Student: The target is a porin family protein from Flavobacteriaceae: MKKFTLGLLFVFLTYLSANAQEFEANTNIINVGIGFAGDYGFYSSANASPVFSASYDRGVWDVPGPGVVGLGGYIGHRTFKYSSTSEYKWSQTVVGVRGTYHYNGFNIDKLDIYAGFLVGYYFYSNKNTDSAFRTYSNSLDHSGFIGGRWFFTEHIAGYVEAGYGISNISLGAAFKF

The starting minibinder is: DPLRDELKEPVEVAKRITKKVLKILAEMIEKYPGHHIVKFLKRFYNALEKLLKILEKIEKILN

Folding the sequences together gives this model.
């Protein structure tokens, strides 16, 4: 127990060893987080789990006034069910491409603030083989968001995103490399 | 509590920026009524209002 905990702490401490940084060209960031609410229409009458998500942003272009354009990817997964004697379940997996604009004009150290757009393909599966319950067909859709990262170290940040589509609020940890 | 102290600044900054963006969105919505962009601006506004409420709750916990 102690050596496992010490190992995790050591990895975490080596990750914390540097100055806070902004998002710039050639920056890579992975976000891992949880999303809540969202625009899932018909499924709003069901019990929905949070979205468990990972996303990636890479800085690709500096732009003159003042910002950086990023491109990246997204994957998210959530489940739905009705509580009943027969338990009807289905899942939603979203895979997509993200574009972001990171604004540098607030001049706040440790802050990475951005607005973005995602185009994603929504995969639905029915987990109940005897279900009379229709799930949505697989479809292409979009999401818009505004987000921010606060870097506690050179490599580790907390993040939040607010928007529409997949979820209204997402939050978690971000890792710069 | 060092964790609480580490979270106070980012929460305060997030609140301040969220309020500023909400004000800008409200002004844009009012200035361009009937423009197709307004429906997207309202969706962002609603999501940021939810974020502000969450940030206010977190701030109370941290204090």
């Amino acid at each position: 127990m102690k050596k496992f905990t010490l190992g995790l702490l050591f990895v975490f401490l080596t990750y914390l060893s540097a100055n806070a940084q902004e998002f710039e060209a050639n920056t890579n960031i992975i976000n891992v987080g949880i999303g809540f609410a969202g625009d899932y229409g018909f499924y709003s009458s069901a019990n929905a789990s949070p979205v468990f998500s990972a996303s990636y942003d890479r800085g690709v272009w500096d732009v003159p006034g003042p910002g950086v354009v990023g491109l990246g990817g997204y994957i998210g997964h959530r489940t739905f069910k009705y509580s009943s004697t027969s338990e009807y379940k289905w899942s939603q997996t979203v895979v997509g491409v993200r574009g972001t604009y990171h604004y540098n004009g607030f001049n706040i150290d440790k802050l990475d603030i951005y607005a973005g757009f995602l185009v994603g393909y929504y995969f639905y599966s029915n987990k109940n083989t005897d279900s009379a319950f229709r799930t949505y067909s697989n479809s292409l859709d979009h999401s818009g968001f505004i987000g921010g990262r606060w870097f506690f170290t050179e490599h580790i940040a907390g993040y939040v995103e607010a928007g529409y589509g997949i979820s209204n609020i997402s939050l978690g940890a971000a890792f710069k490399f | 509590d060092p964790l609480r102290d580490e979270l106070k600044e980012p929460v305060e900054v997030a609140k301040r920026i969220t309020k500023k963006v909400l004000k800008i969105l409200a002004e844009m919505i009012e200035k361009y009524p009937g423009h197709h962009i307004v429906k997207f601006l309202k969706r962002f506004y609603n999501a940021l209002e939810k974020l502000l409420k969450i940030l206010e709750k977190i701030e109370k916990i941290l204090n």

Tutor: All structures and binding outcomes here are computed predictions, not measurements.

Student: In which direction do the binder substitutions E to R at position 6 and R to P at position 43 push binding?

Tutor: Downward, by prediction. Position 6 only grazes target F152 either way. P43 still meets target Y164 but loses arginine's salt bridge to target D39, and binder F40 comes away from Y164. Proline may also distort the second helix.

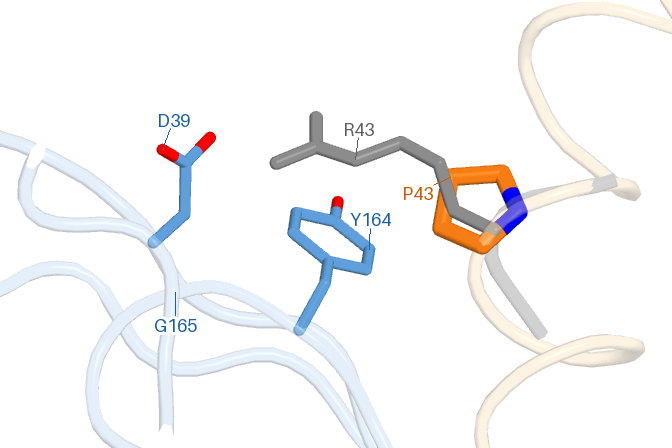
R to P at position 43 near target D39 and Y164, with the old side chain gray, the new one orange and target residues blue. Each close-up shows one of several predicted models, with close polar atoms joined by dashes; only those that persist from model to model count as bonds in the text.

Student: What do P to E at position 10, F to Y at 40 and A to P at 47 do to the complex's strength?

Tutor: They are predicted to weaken it greatly. Originally, P10 rests on target W150 and F152, F40 on target Y164, and A47 on target A162 and G163. The variant has no reliable pose, though a proline within the second helix is a plausible cause.

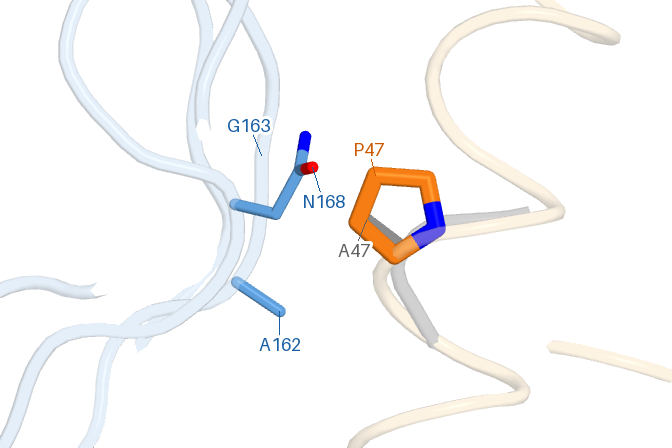
A to P at position 47, overlaid on the earlier pose, near target A162 and G163.

Student: Do E to D at position 9, F to W at 40 and K to L at 50 disrupt association?

Tutor: Yes, predicted association suffers. The new contacts are uncertain, but leucine cannot reproduce K50's hydrogen bond to target N168, aspartate has less reach toward target W150, and tryptophan may crowd target Y164.

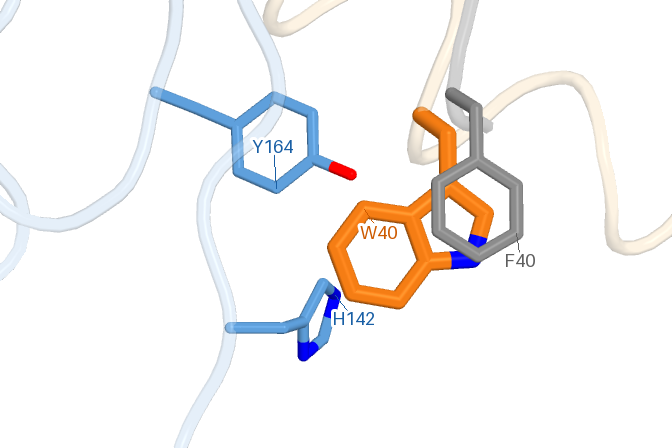
F to W at position 40 near target H142 and Y164.

Student: Would you keep R to K at position 43 with F to A at 44?

Tutor: Drop the pair; predicted binding suffers badly, with no dependable placement. F44 covers target G144, F145, I146 and Y164, and alanine would probably leave much of that surface bare.

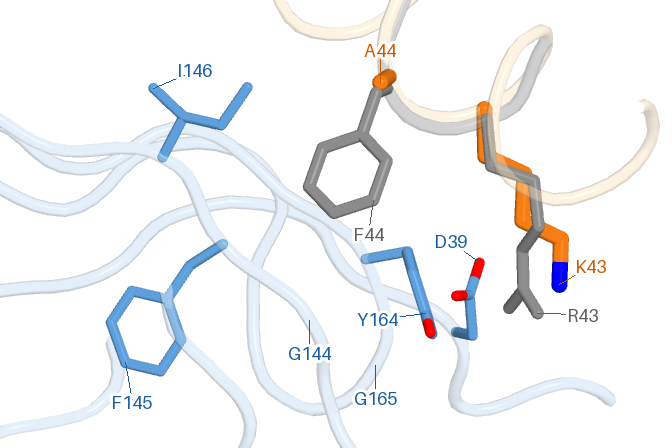
R to K at position 43 and F to A at 44, overlaid on the earlier pose, near target D39, F145, I146 and Y164.

Student: Does A to E at position 47 leave affinity intact?

Tutor: No, predicted affinity drops sharply. Alanine sits close against target A162 and G163. Glutamate's placement is uncertain, but it is probably too long and too charged for that spot.

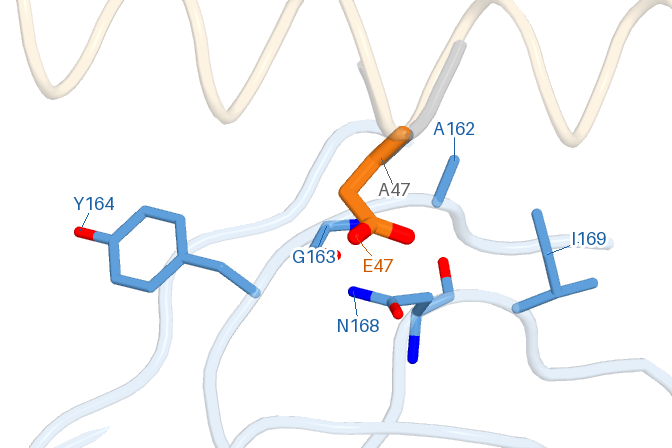
A to E at position 47, overlaid on the earlier pose, near target A162, G163 and N168.

Student: Which way do E to Y at position 6, E to I at 9 and V to L at 21 move binding?

Tutor: Downward, in the prediction. E9 lies against target W150, while E6 and V21 merely brush target F152 and I146, respectively. The more hydrophobic replacements yield no trustworthy contacts to explain the decline.

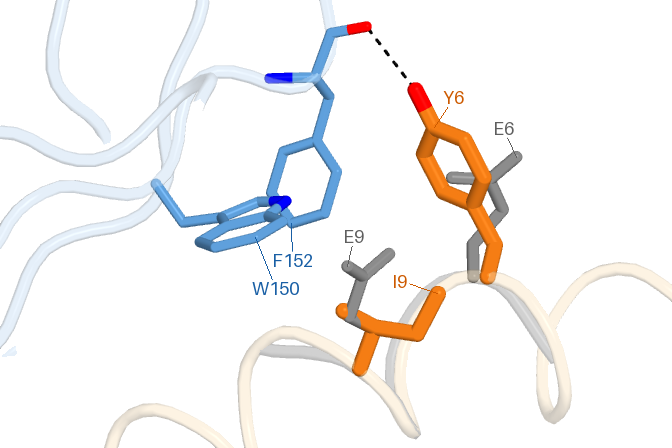
E to Y at position 6 and E to I at 9 near target W150 and F152.

Student: What does P to A at position 10 do to the complex?

Tutor: It weakens the modelled complex. Proline touches target W150 and F152, whereas alanine reaches only W150. Binder E6 gains a salt bridge to target K110 and a hydrogen bond to W150, and binder L51 meets target V160, but these apparently cannot make up for losing the proline ring.

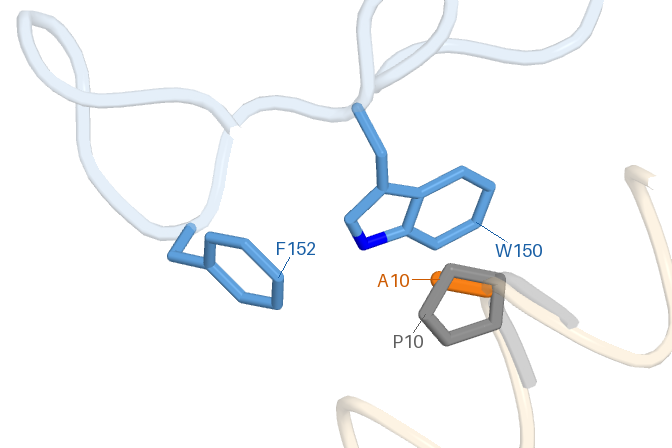
P to A at position 10 near target W150 and F152.

Student: Do A to Y at position 47 and K to L at 50 disrupt association?

Tutor: Yes, severely, and the prediction settles on no clear pose. Tyrosine probably cannot fit where alanine meets target A162 and G163, and leucine forfeits the hydrogen bond to target N168.

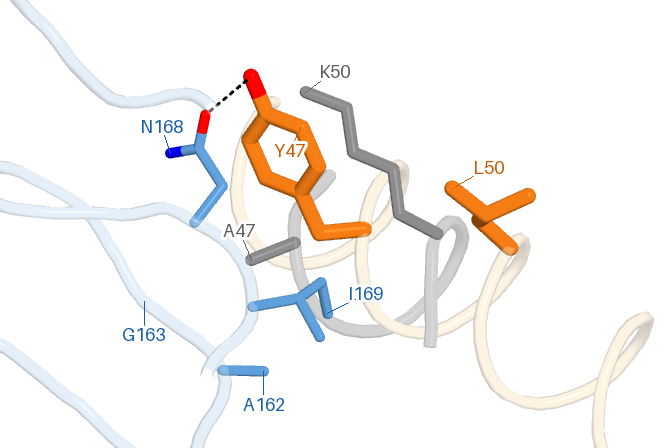
A to Y at position 47 and K to L at 50 near target A162, G163 and N168.

Student: Would you keep A to L at position 47 with L to S at 48?

Tutor: Drop them; expected binding is far poorer, and the pose is unresolved. Both original residues touch target A162. Leucine may overfill one site while serine removes nonpolar packing from the other.

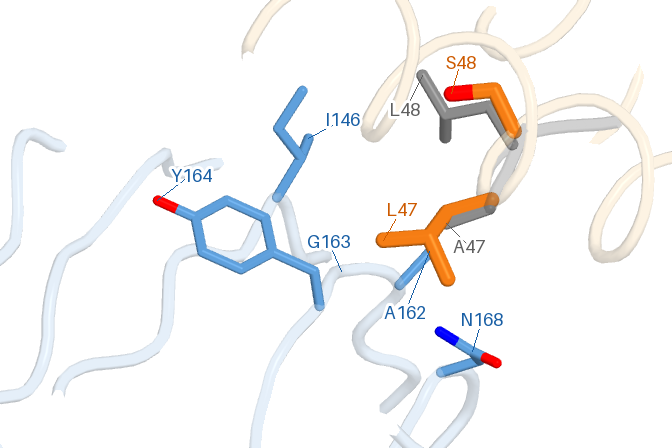
A to L at position 47 and L to S at 48, overlaid on the earlier pose, near target I146, A162 and G163.

Student: Do F to Y at position 40 and A to S at 47 leave affinity unchanged?

Tutor: No, predicted affinity increases, and this becomes the working design. Y40 keeps target Y164 and adds target H142. S47 retains alanine's contacts, touches target N168 and hydrogen-bonds to the backbone of target G163, apparently small enough to fit while offering a hydroxyl. Binder L51 gains target V160, while binder K50 loses its bond to N168. This trial cannot divide the credit between the substitutions.

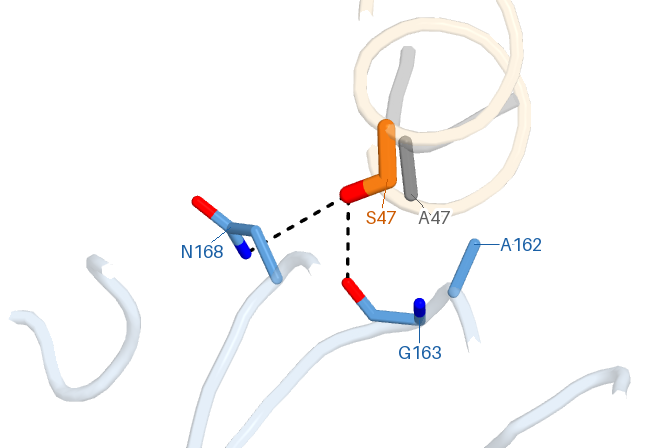
A to S at position 47 near target A162, G163 and N168.

Student: In which direction does L to M at position 48 push binding?

Tutor: Downward, as modelled. Leucine sits against target A162, which methionine hardly reaches. Binder S47 loses A162 and binder L51 loses target V160, although binder V13 gains target I108. Branched leucine may seat the helix better.

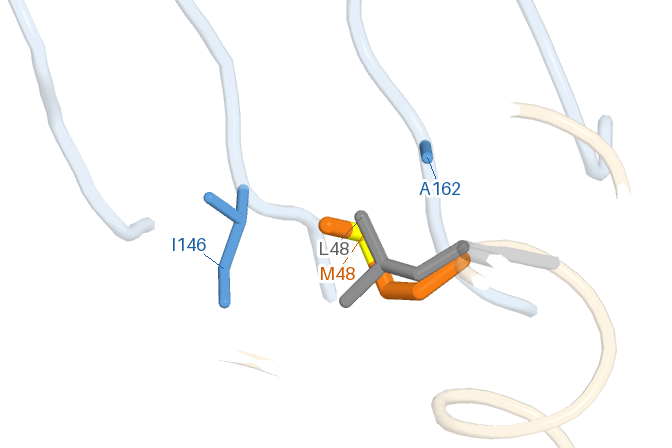
L to M at position 48 near target I146 and A162.

Student: What do E to D at position 9, K to R at 20 and S to H at 47 do to the complex's strength?

Tutor: Its predicted strength falls steeply, with no credible pose. Beforehand, E9 contacts target W150 and K20 skims target F106. Histidine probably crowds target G163 and sacrifices serine's hydrogen bond, consistent with the other large residues tried at 47.

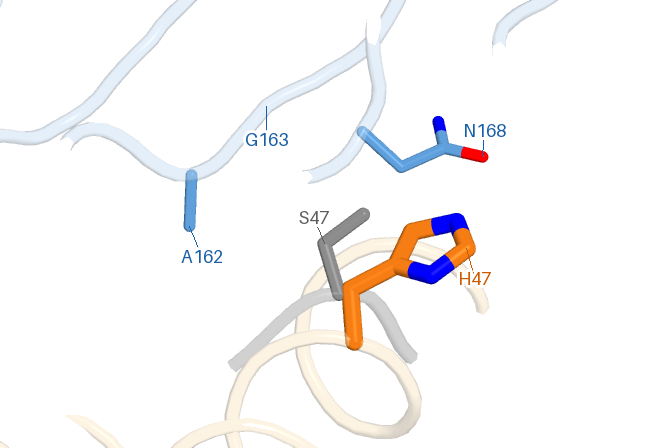
S to H at position 47 near target A162, G163 and N168.

Student: Does R to K at position 43 alone disrupt association?

Tutor: No, predicted association is promoted, and K43 joins the working design. By this stage R43 touches target Y164 but no longer pairs with target D39. Lysine does both, perhaps because its shorter side chain positions the charge better. That suggests alanine at 44 drove the loss in the earlier paired trial, though the surrounding sequence differs.

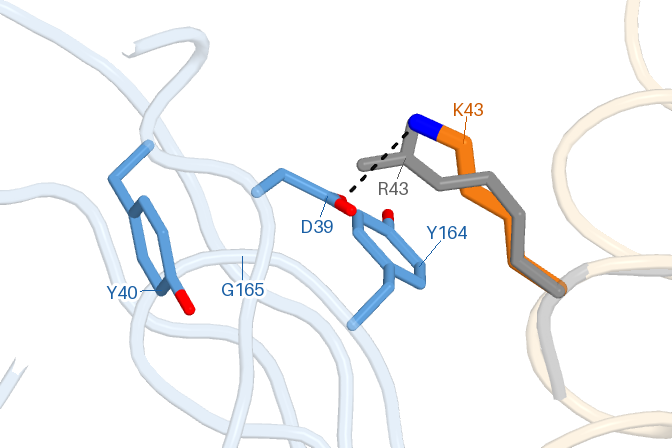
R to K at position 43 near target D39 and Y164.

Student: Would you keep E to K at position 9 with P to D at 10?

Tutor: Drop them; computed binding is much worse. Both original residues lean on target W150. The new arrangement is uncertain, but aspartate's charge probably suits that aromatic surface poorly.

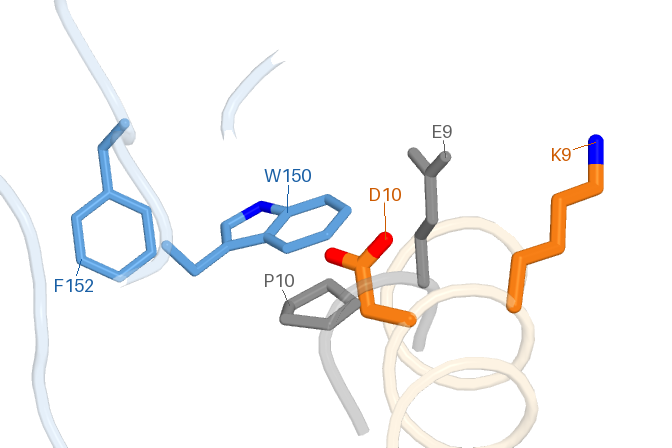
E to K at position 9 and P to D at 10 near target W150 and F152.

Student: Do E to F at position 9, F to T at 44 and S to Q at 47 leave affinity intact?

Tutor: No, predicted affinity plunges, and the binder cannot be placed reliably. Threonine may cover less of target G144 through I146, and glutamine is probably too large beside target G163. The effect at target W150, beside position 9, is unclear.

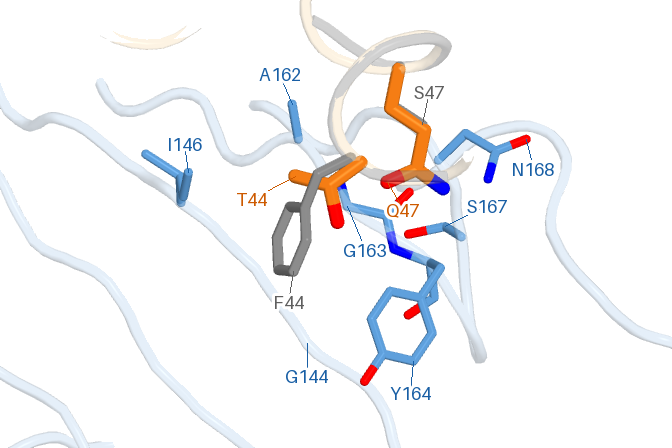
F to T at position 44 and S to Q at 47, overlaid on the earlier pose, near target I146, A162 and G163.

Student: Which way do V to I at position 21, F to Q at 44 and K to M at 50 push binding?

Tutor: Upward, by prediction, so all three enter the working design. I21 rests on target I146, which valine scarcely reaches. Q44 keeps target F145 and I146, gives up G144, G163 and Y164, and hydrogen-bonds to the backbone of target A162. M50 lies against target N168 and I169, which lysine only brushes.

Binder E6, L51 and I54 also gain target F152, A162 and I169, respectively, while binder S47 loses N168. Added nonpolar packing and the backbone bond may outweigh the lost ring, but no substitution is isolated.

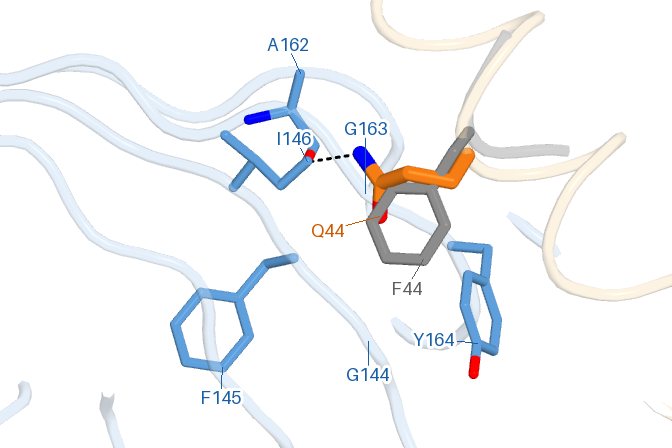
F to Q at position 44 near target F145, I146 and A162.

Student: What does D to G at position 1 do to the complex's strength?

Tutor: Nothing notable is predicted. Neither residue makes a lasting target contact from this loop, and the working design keeps D1.

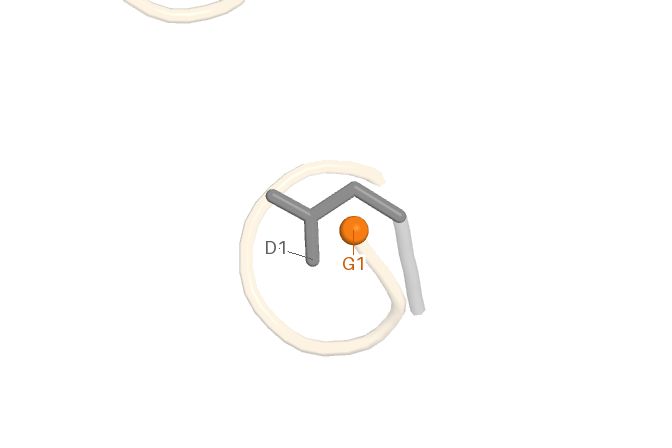
D to G at position 1, with no target residue close enough to draw.

Student: Which design comes out best?

Tutor: The one carrying I21, Y40, K43, Q44, S47 and M50. It has a confidently modelled interface and is predicted to bind far better than the start: DPLRDELKEPVEVAKRITKKILKILAEMIEKYPGHHIVKYLKKQYNSLEMLLKILEKIEKILN

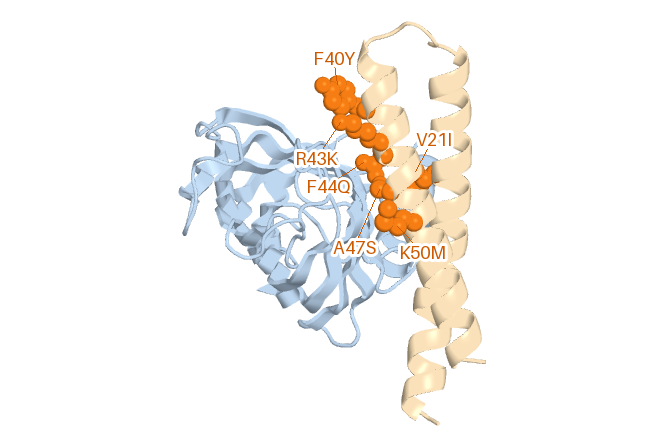
The final complex, with the target pale blue, the binder pale orange and side chains that differ from the start as orange spheres.

Student: What does this target want from a binder?

Tutor: The predictions favor two helices covering a largely nonpolar surface. On the first, E6 and L7 meet target F152, while E9, P10 and V13 meet target W150. Hydrophobic I17 covers target F106 and I113, and I21 reaches target I146.

On the second, they favor aromatic Y40 against target H142 and Y164, and nonpolar L48, M50, L51 and I54 across target V160, A162 and I169. Polar residues there have specific partners: K43 pairs with target D39, while Q44 and S47 bond to the target backbone at A162 and G163. Several of these preferences rest on combined substitutions.

Above all, the predictions favor keeping position 47 small, as alanine or serine. They disfavor alanine at 10 and methionine at 48 and, less certainly, acidic residues at 10, short side chains at 44 and proline within the second helix.